Designing a nanobody against Cmr5

The target is CRISPR type III-B/RAMP module-associated protein Cmr5: MEPYNLIKESIELYDRIYRSIISKLQDEKKVSNLESSLRARSREMPSLIQEIGLIGALSYCFSKGSEYEEIIKIIEGESNKDKIKEYAKKTDAGYSIYLYILLNAINHTKLLQVEINKPYEAIKQLSINLNKTRIIERMIFPYLLQIKRLCEASLRSGEEV

The starting nanobody, numbered sequentially along its chain, is: QVQLVESGGGLVQAGGSLRLSCAASGRTPKPLTYGWFRQAPGKEREFVAAISVILGTTYYADSVKGRFTISRDNAKNTVYLQMNSLKPEDTAVYYCAASYRLFISTDEEDYDYWGQGTQVTVSS

Here is the predicted structure of the unmutated complex.
């Protein structure tokens, strides 16, 4: 996969996330916890991957986030206003959205195909394919930096409330 | 929930210039793309120019390339349309529009918020 193609894929993924969930946050007077959580994760995770590796970062997002299956349903097309309102208040929703970003980034490398809705199985696949995992880690770094730039430019921080 | 207010329209002689402004307000998530459309009497509304304020890309209708420039002031949440070398054919109501899409679209259906419009009249 050429690095330019990965950057394009990251922008297209972020567009989907923004339109499906971020654009539907209707907190007129304060920054939503989801928005600030995702922004924070986008700043932290590239460095975390360098420190503990991709498997470690995936495990961290999986353990910290909740209701991942419902979040991917919303992002992938199942509109649910009540769930979006619930997630606007959650401080841990950013971990689940970032887990979604990581799993898509892995797939966009074309070196390994993981099931987006089965993060535990994805972790297992990476664990038994360590050579590919190391290559994937390097390939997705520009992808994740682009996500960070998009989040910093488009999302509000909780400090601005 | 985003509100868009256009300003800067008016009457100008052919060959002249005008600068349109579009101020965005509201505390909703930020729109990522802004566009200008126009509607002349007896015609359908048409795309003029757009900017992706996150990606920094711009796009222009062929009829205005080289004469119009779209730009943005990040600090003021304001998008501008600089219109130079104006022709009577540019006479129209100009509308600002905003979208949550990252990518520019020329299709008015892809824009989520619209201003009320500002009249531009170019006399011959």
């Amino acid at each position: 996969m050429e690095p330019y193609n990965l950057i394009k894929e990251s922008i297209e993924l972020y567009d989907r996330i923004y339109r499906s969930i971020i654009s539907k946050l209707q907190d007129e007077k304060k920054v939503s916890n989801l928005e600030s959580s995702l922004r924070a994760r986008s700043r932290e995770m590239p460095s975390l991957i360098q420190e503990i590796g991709l498997i470690g970062a995936l495990s961290y997002c999986f353990s910290k986030g909740s209701e991942y299956e419902e979040i991917i349903k919303i992002i992938e097309g199942e509109s649910n206003k009540d769930k979006i309102k619930e997630y606007a208040k959650k401080t841990d929703a950013g971990y689940s959205i970032y887990l979604y970003i990581l799993l898509n980034a892995i797939n966009h490398t074309k070196l390994l195909q993981v099931e987006i809705n089965k993060p535990y199985e994805a972790i297992k696949q990476l664990s038994i394919n360590l050579n590919k995992t190391r290559i994937i880690e390097r390939m997705i770094f520009p992808y994740l930096l682009q996500i960070k730039r998009l989040c910093e430019a488009s999302l509000r921080s909780g400090e601005e409330v | 929930q985003v509100q868009l207010v256009e300003s800067g329209g008016g009457l100008v002689q052919a060959g002249g210039s005008l600068r349109l402004s579009c101020a965005a307000s509201g505390r909703t998530p930020k729109p990522l793309t802004y566009g200008w459309f126009r509607q002349a009497p007896g015609k359908e509304r048409e795309f003029v120019a757009a900017i992706s304020v996150i990606l920094g890309t711009t796009y222009y209708a062929d009829s205005v390339k080289g004469r119009f420039t779209i730009s943005r002031d990040n600090a003021k949440n304001t998008v501008y349309l600089q219109m130079n070398s104006l022709k009577p054919e540019d006479t129209a109501v100009y509308y600002c529009a905003a979208s949550y899409r990252l990518f520019i679209s020329t299709d008015e259906e892809d824009y989520d918020y619209w201003g009320q419009g500002t009249q531009v009249t170019v006399s011959s």

No binding experiment stands behind what follows; structures and outcomes alike are predictions.

1. Problem: How does Tyr100→Gly, in the binder's CDR3 loop, compare with its parent, the starting design? Solution: It comes out far behind in the prediction. Tyr100 rests against target Tyr18 and Ser23, whereas the mutant has no reliably modelled pose. Losing the ring probably removes support that this version of the loop needs.

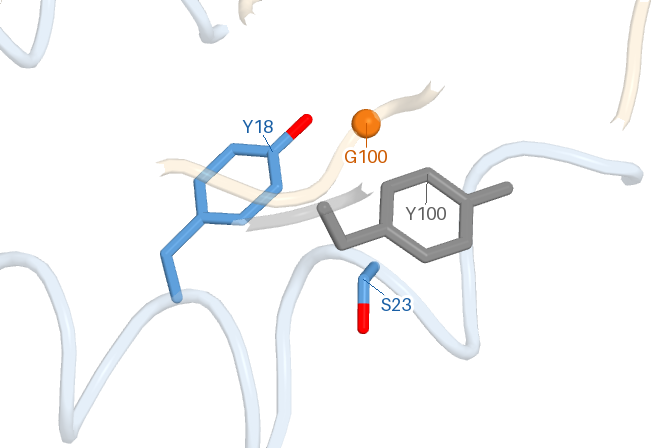
Tyr100→Gly, with the old side chain gray, the new residue orange, and target Tyr18 and Ser23 blue. The close-ups each come from a single predicted structure, whose polar contacts are dashed; the description keeps to bonds found in a majority of the models.

2. Problem: What does Lys30→Tyr do in CDR1? Solution: The calculation strongly disfavors it. Lys30 hydrogen-bonds through its backbone to target Tyr18 and also bonds to the backbone of target Ala153. The mutant cannot be placed with confidence, perhaps because a rigid ring cannot stand in for a flexible, positively charged chain.

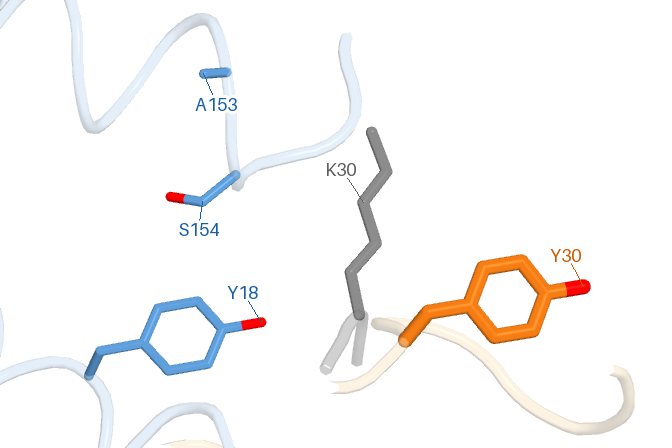
Lys30→Tyr beside target Tyr18, Ala153 and Ser154.

3. Problem: How does Lys30→Asp fare? Solution: It scores far below the parent, again without a dependable pose. Aspartate is short and negative, and cannot donate a side-chain hydrogen bond as lysine does to target Ala153, so reach and charge may both matter.

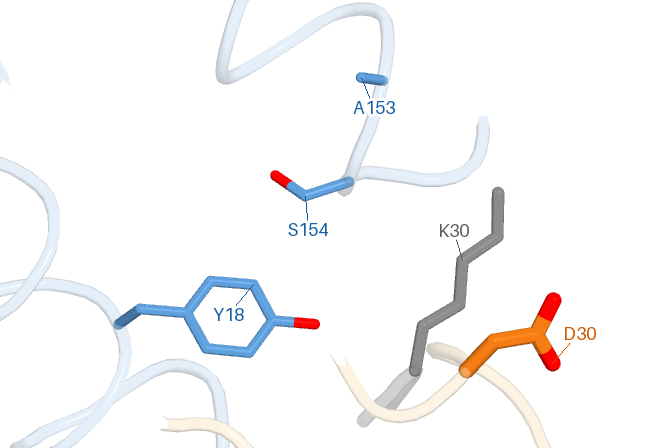
Lys30→Asp laid onto the parent's pose, with target Tyr18, Ala153 and Ser154.

4. Problem: What follows from Ile54→Leu in CDR2? Solution: The mutant comes out behind in the prediction. Ile54 nestles against target Ala153 and Ser154, and with leucine the binder's placement becomes uncertain. The two side chains are equal in size, which suggests that their branching matters.

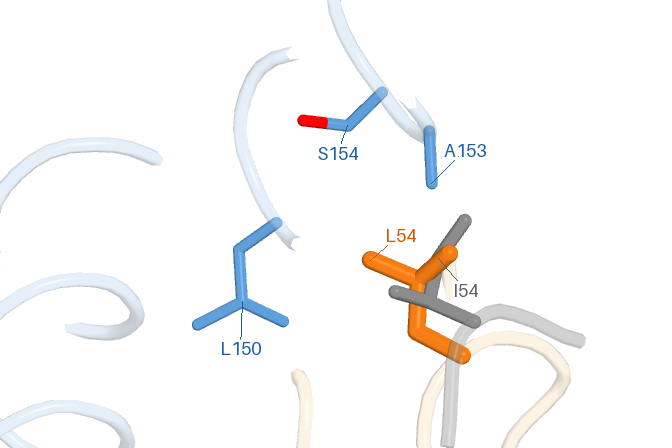
Ile54→Leu near target Leu150, Ala153 and Ser154.

5. Problem: What about Ile54→Phe? Solution: It is heavily disfavored by the calculation, and the starting design remains the parent. No convincing pose emerges. Phenylalanine is hydrophobic too, but its ring may be too bulky for the spot beside target Ala153 and Ser154.

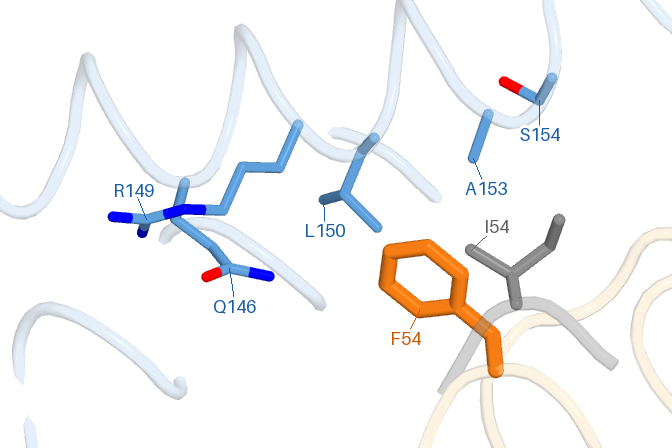
Ile54→Phe with target Gln146, Arg149, Leu150, Ala153 and Ser154.

6. Problem: Where does Lys30→Arg rank? Solution: It scores above the parent and replaces it. Arginine keeps the hydrogen bonds to target Tyr18 and Ala153 and adds a salt bridge to target Glu160. Unlike tyrosine or aspartate, it preserves a long, positive side chain, and the new pairing seems to outweigh the nearby like charge of target Arg156.

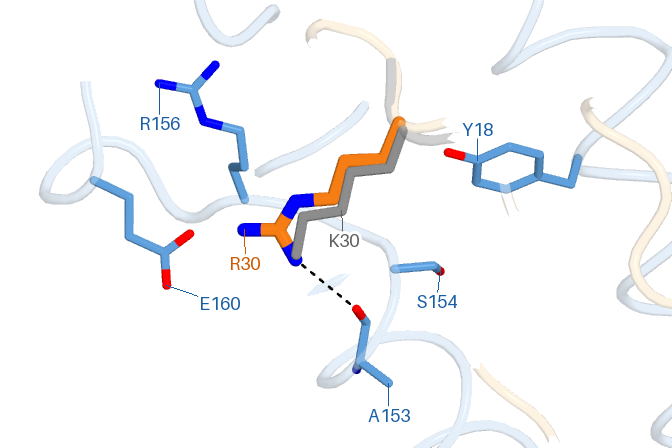
Lys30→Arg among target Tyr18, Ala153, Ser154, Arg156 and Glu160.

7. Problem: What happens with Pro29→Tyr/Ile54→Asn/Phe103→Val, one mutation in each CDR? Solution: The prediction puts this mutant far behind. In the parent, Pro29 contacts target Ile22 and Ser23, Ile54 meets target Ala153 and Ser154, and Phe103 covers target Ile11, Glu12 and Asp15. All three patches change together and no trustworthy pose remains, so no single mutation can be blamed.

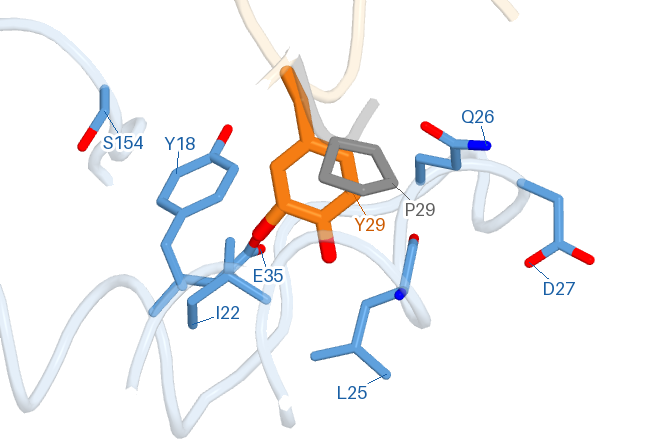
Pro29→Tyr with target residues including Tyr18, Ile22 and Leu25.

8. Problem: How does Tyr100→Gly fare with Arg30 in place? Solution: It scores far below the parent. Without the ring against target Tyr18 and Ser23, the pose is again uncertain, and Arg30 evidently does not compensate.

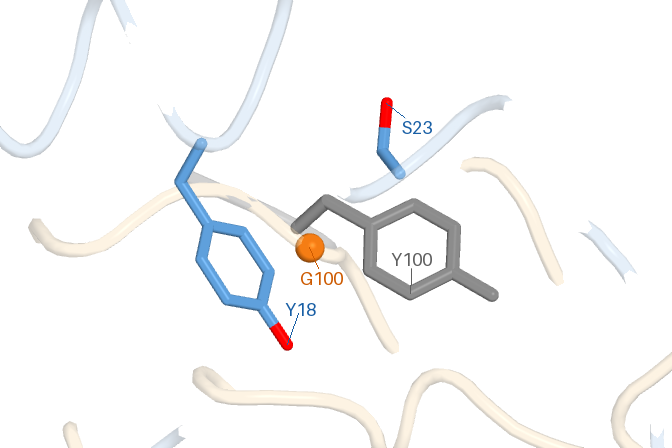
Tyr100→Gly laid onto the parent's pose, with target Tyr18 and Ser23.

9. Problem: What is the effect of Phe103→Ile in CDR3? Solution: The calculation favors it, and Ile103 joins Arg30 in the parent. Isoleucine keeps the contact with target Ile11 while giving up those with Glu12 and Asp15. A compact aliphatic group may suit Ile11 and its acidic neighbours better than a large ring, though the contacts alone do not explain the gain.

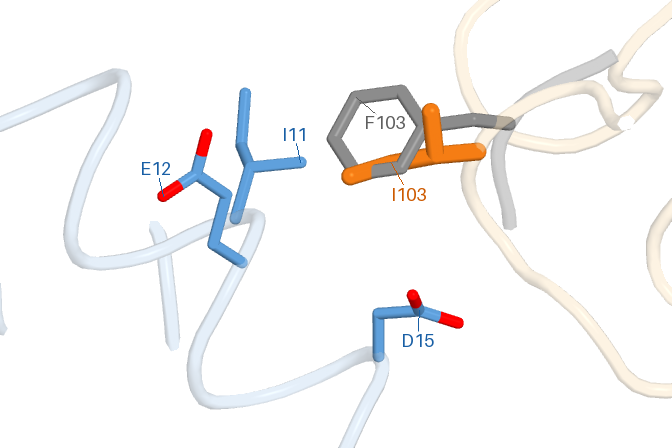
Phe103→Ile beside target Ile11, Glu12 and Asp15.

10. Problem: How does Thr28→Ser/Ser99→Ala/Tyr100→Gly, spanning CDR1 and CDR3, compare? Solution: It comes out ahead in the prediction, and all three mutations are carried forward. Thr28 touches and hydrogen-bonds to target Arg156, whereas Ser28 only grazes target Glu28. Position 99 has no lasting contact either way, and Gly100 merely brushes target Tyr18, Arg19 and Ser23. Nearby, binder Leu102 trades target Ile11 for Tyr18, and the backbone of Ile103 gains a hydrogen bond to target Asp15. Pro29 leaves target Ile22, and Arg30 loses its bond to target Ala153. Ser28, Ala99 or both may let the glycine-containing loop settle differently, but this mutant cannot apportion the credit.

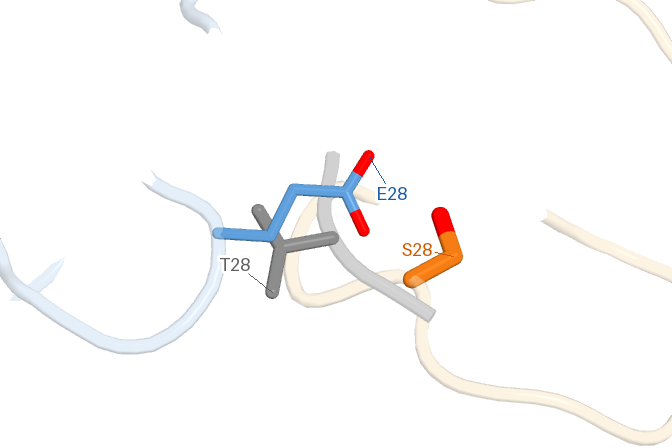
Thr28→Ser near target Glu28, with the old binder laid onto the new pose.

11. Problem: What does the reversal Gly100→Tyr do? Solution: It scores below the parent, so glycine stays. Tyrosine regains target Tyr18 and Ser23, and the lost contacts of Pro29, Arg30 and Leu102 return. However, Leu102 leaves target Tyr18, and Ile103 loses its bond to target Asp15. Glycine therefore helps alongside Ser28 and Ala99, possibly by letting CDR3 reach these partners, although it hurts in both earlier backgrounds.

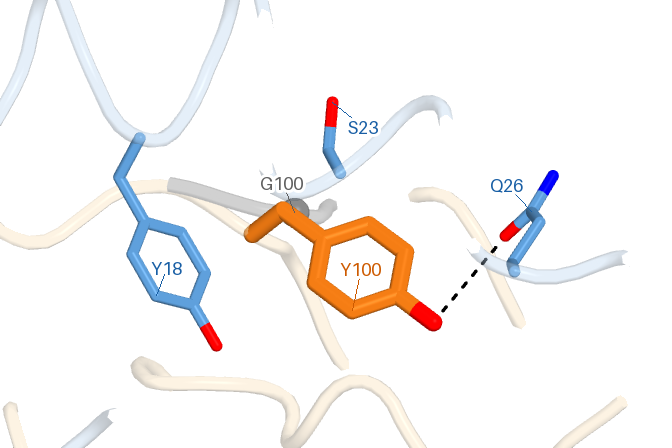
Gly100→Tyr with target Tyr18, Ser23 and Gln26.

12. Problem: How does Arg101→Leu in CDR3 perform? Solution: It is strongly disfavored by the calculation. Arg101 lies against target Arg19 despite their like charges, and leucine keeps that contact without the repulsion. Binder Leu32 gains target Ser154, Arg30 is no longer close to target Arg156, and Leu102 exchanges target Tyr18 for Leu150. That exchange may be costly, but the contacts do not clearly explain so large a drop.

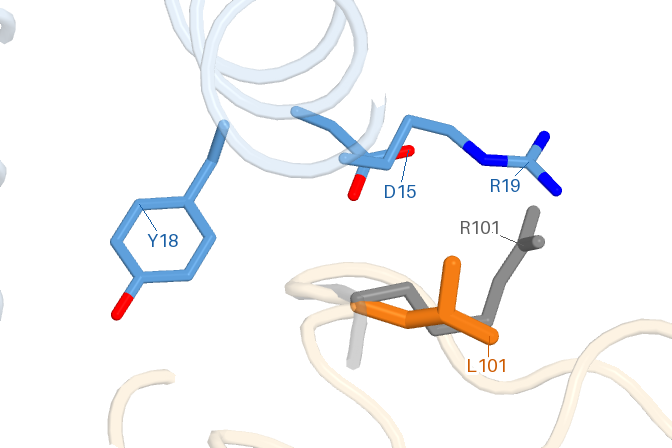
Arg101→Leu beside target Asp15, Tyr18 and Arg19.

13. Problem: What comes of Pro29→Met in CDR1? Solution: It scores about level with the parent, which is retained. Proline by now only skims target Glu28 and Arg156, and methionine finds no steady partner. The pose shifts, binder Tyr113 gains a hydrogen bond to target Asp27, and Arg30 parts from target Arg156. Position 29 appears to contribute little here.

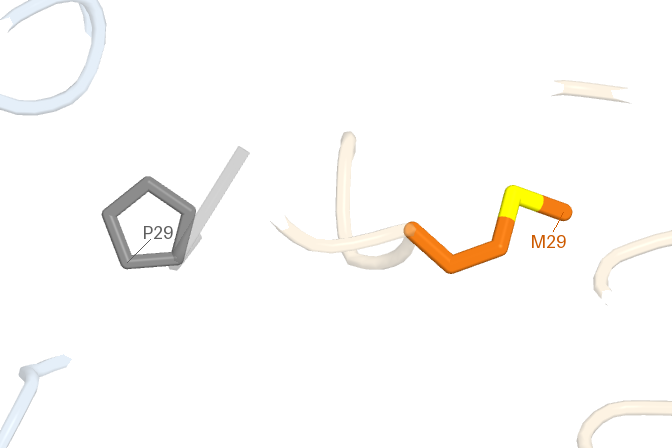
Pro29→Met, with the old binder laid onto the new pose and no target residue near enough to draw.

14. Problem: Where does Arg101→Ser land? Solution: It falls far behind in the prediction, and its pose is unresolved. Serine is probably too short to lie along target Arg19. Since leucine also fares badly while keeping that contact, arginine's full length or charged tip may matter.

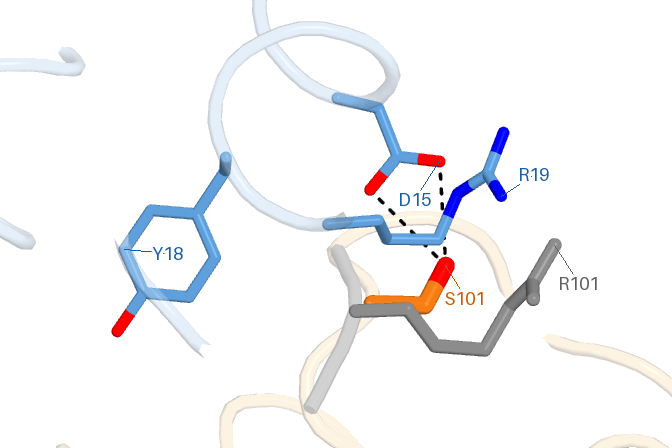
Arg101→Ser with target Asp15, Tyr18 and Arg19.

15. Problem: What does Ser28→Asp do in CDR1? Solution: The calculation rates it about the same, and the parent stays. A glancing contact with target Glu28 gives way to an equally faint one with target Gln26, as might be expected at the rim of an interface.

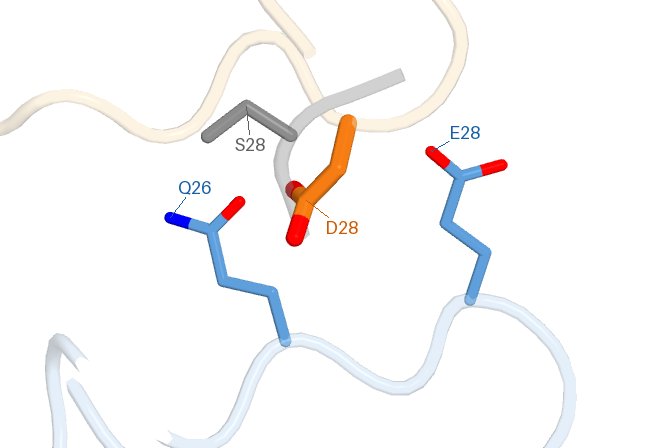
Ser28→Asp near target Gln26 and Glu28.

The best design overall is mutant 10, which carries Thr28→Ser/Lys30→Arg/Ser99→Ala/Tyr100→Gly/Phe103→Ile and scores far above the start: QVQLVESGGGLVQAGGSLRLSCAASGRSPRPLTYGWFRQAPGKEREFVAAISVILGTTYYADSVKGRFTISRDNAKNTVYLQMNSLKPEDTAVYYCAAAGRLIISTDEEDYDYWGQGTQVTVSS

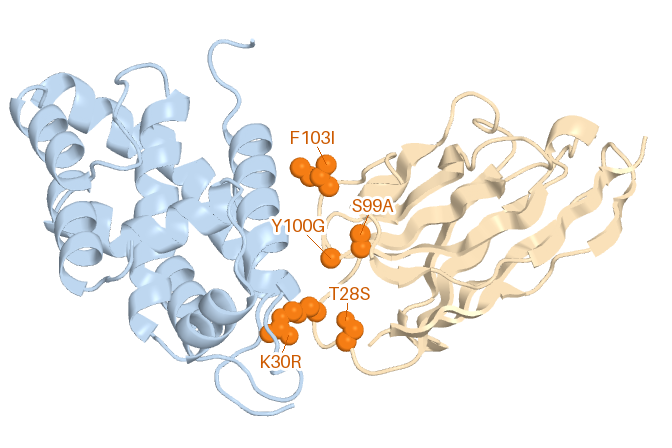
The final complex, with the target pale blue, the binder pale orange and the mutated side chains as orange spheres.

In this confidently predicted interface, CDR3 lies along a helical stretch of Cmr5. The predictions favor aliphatic side chains there: Leu102 against target Tyr14, Asp15 and Tyr18, and Ile103 against target Ile11, Glu12 and Asp15, with both backbones hydrogen-bonded to Asp15. They also favor arginine at 101, despite the like charge of target Arg19. In CDR2, Ile54 meets target Tyr18 and Ser154, while Leu55 covers target Ile11. Position 30 does best with a long, positive side chain. In the final model, Arg30 rests on target Ile22 and Leu25, and its salt bridge is with target Glu35 rather than Glu160.

The calculations argue against tyrosine or aspartate at 30, leucine or phenylalanine at 54, and leucine or serine at 101, while tolerating aspartate at 28 and methionine at 29. They favor glycine at 100 only in the background containing Ser28 and Ala99; without that pair, they favor keeping the tyrosine.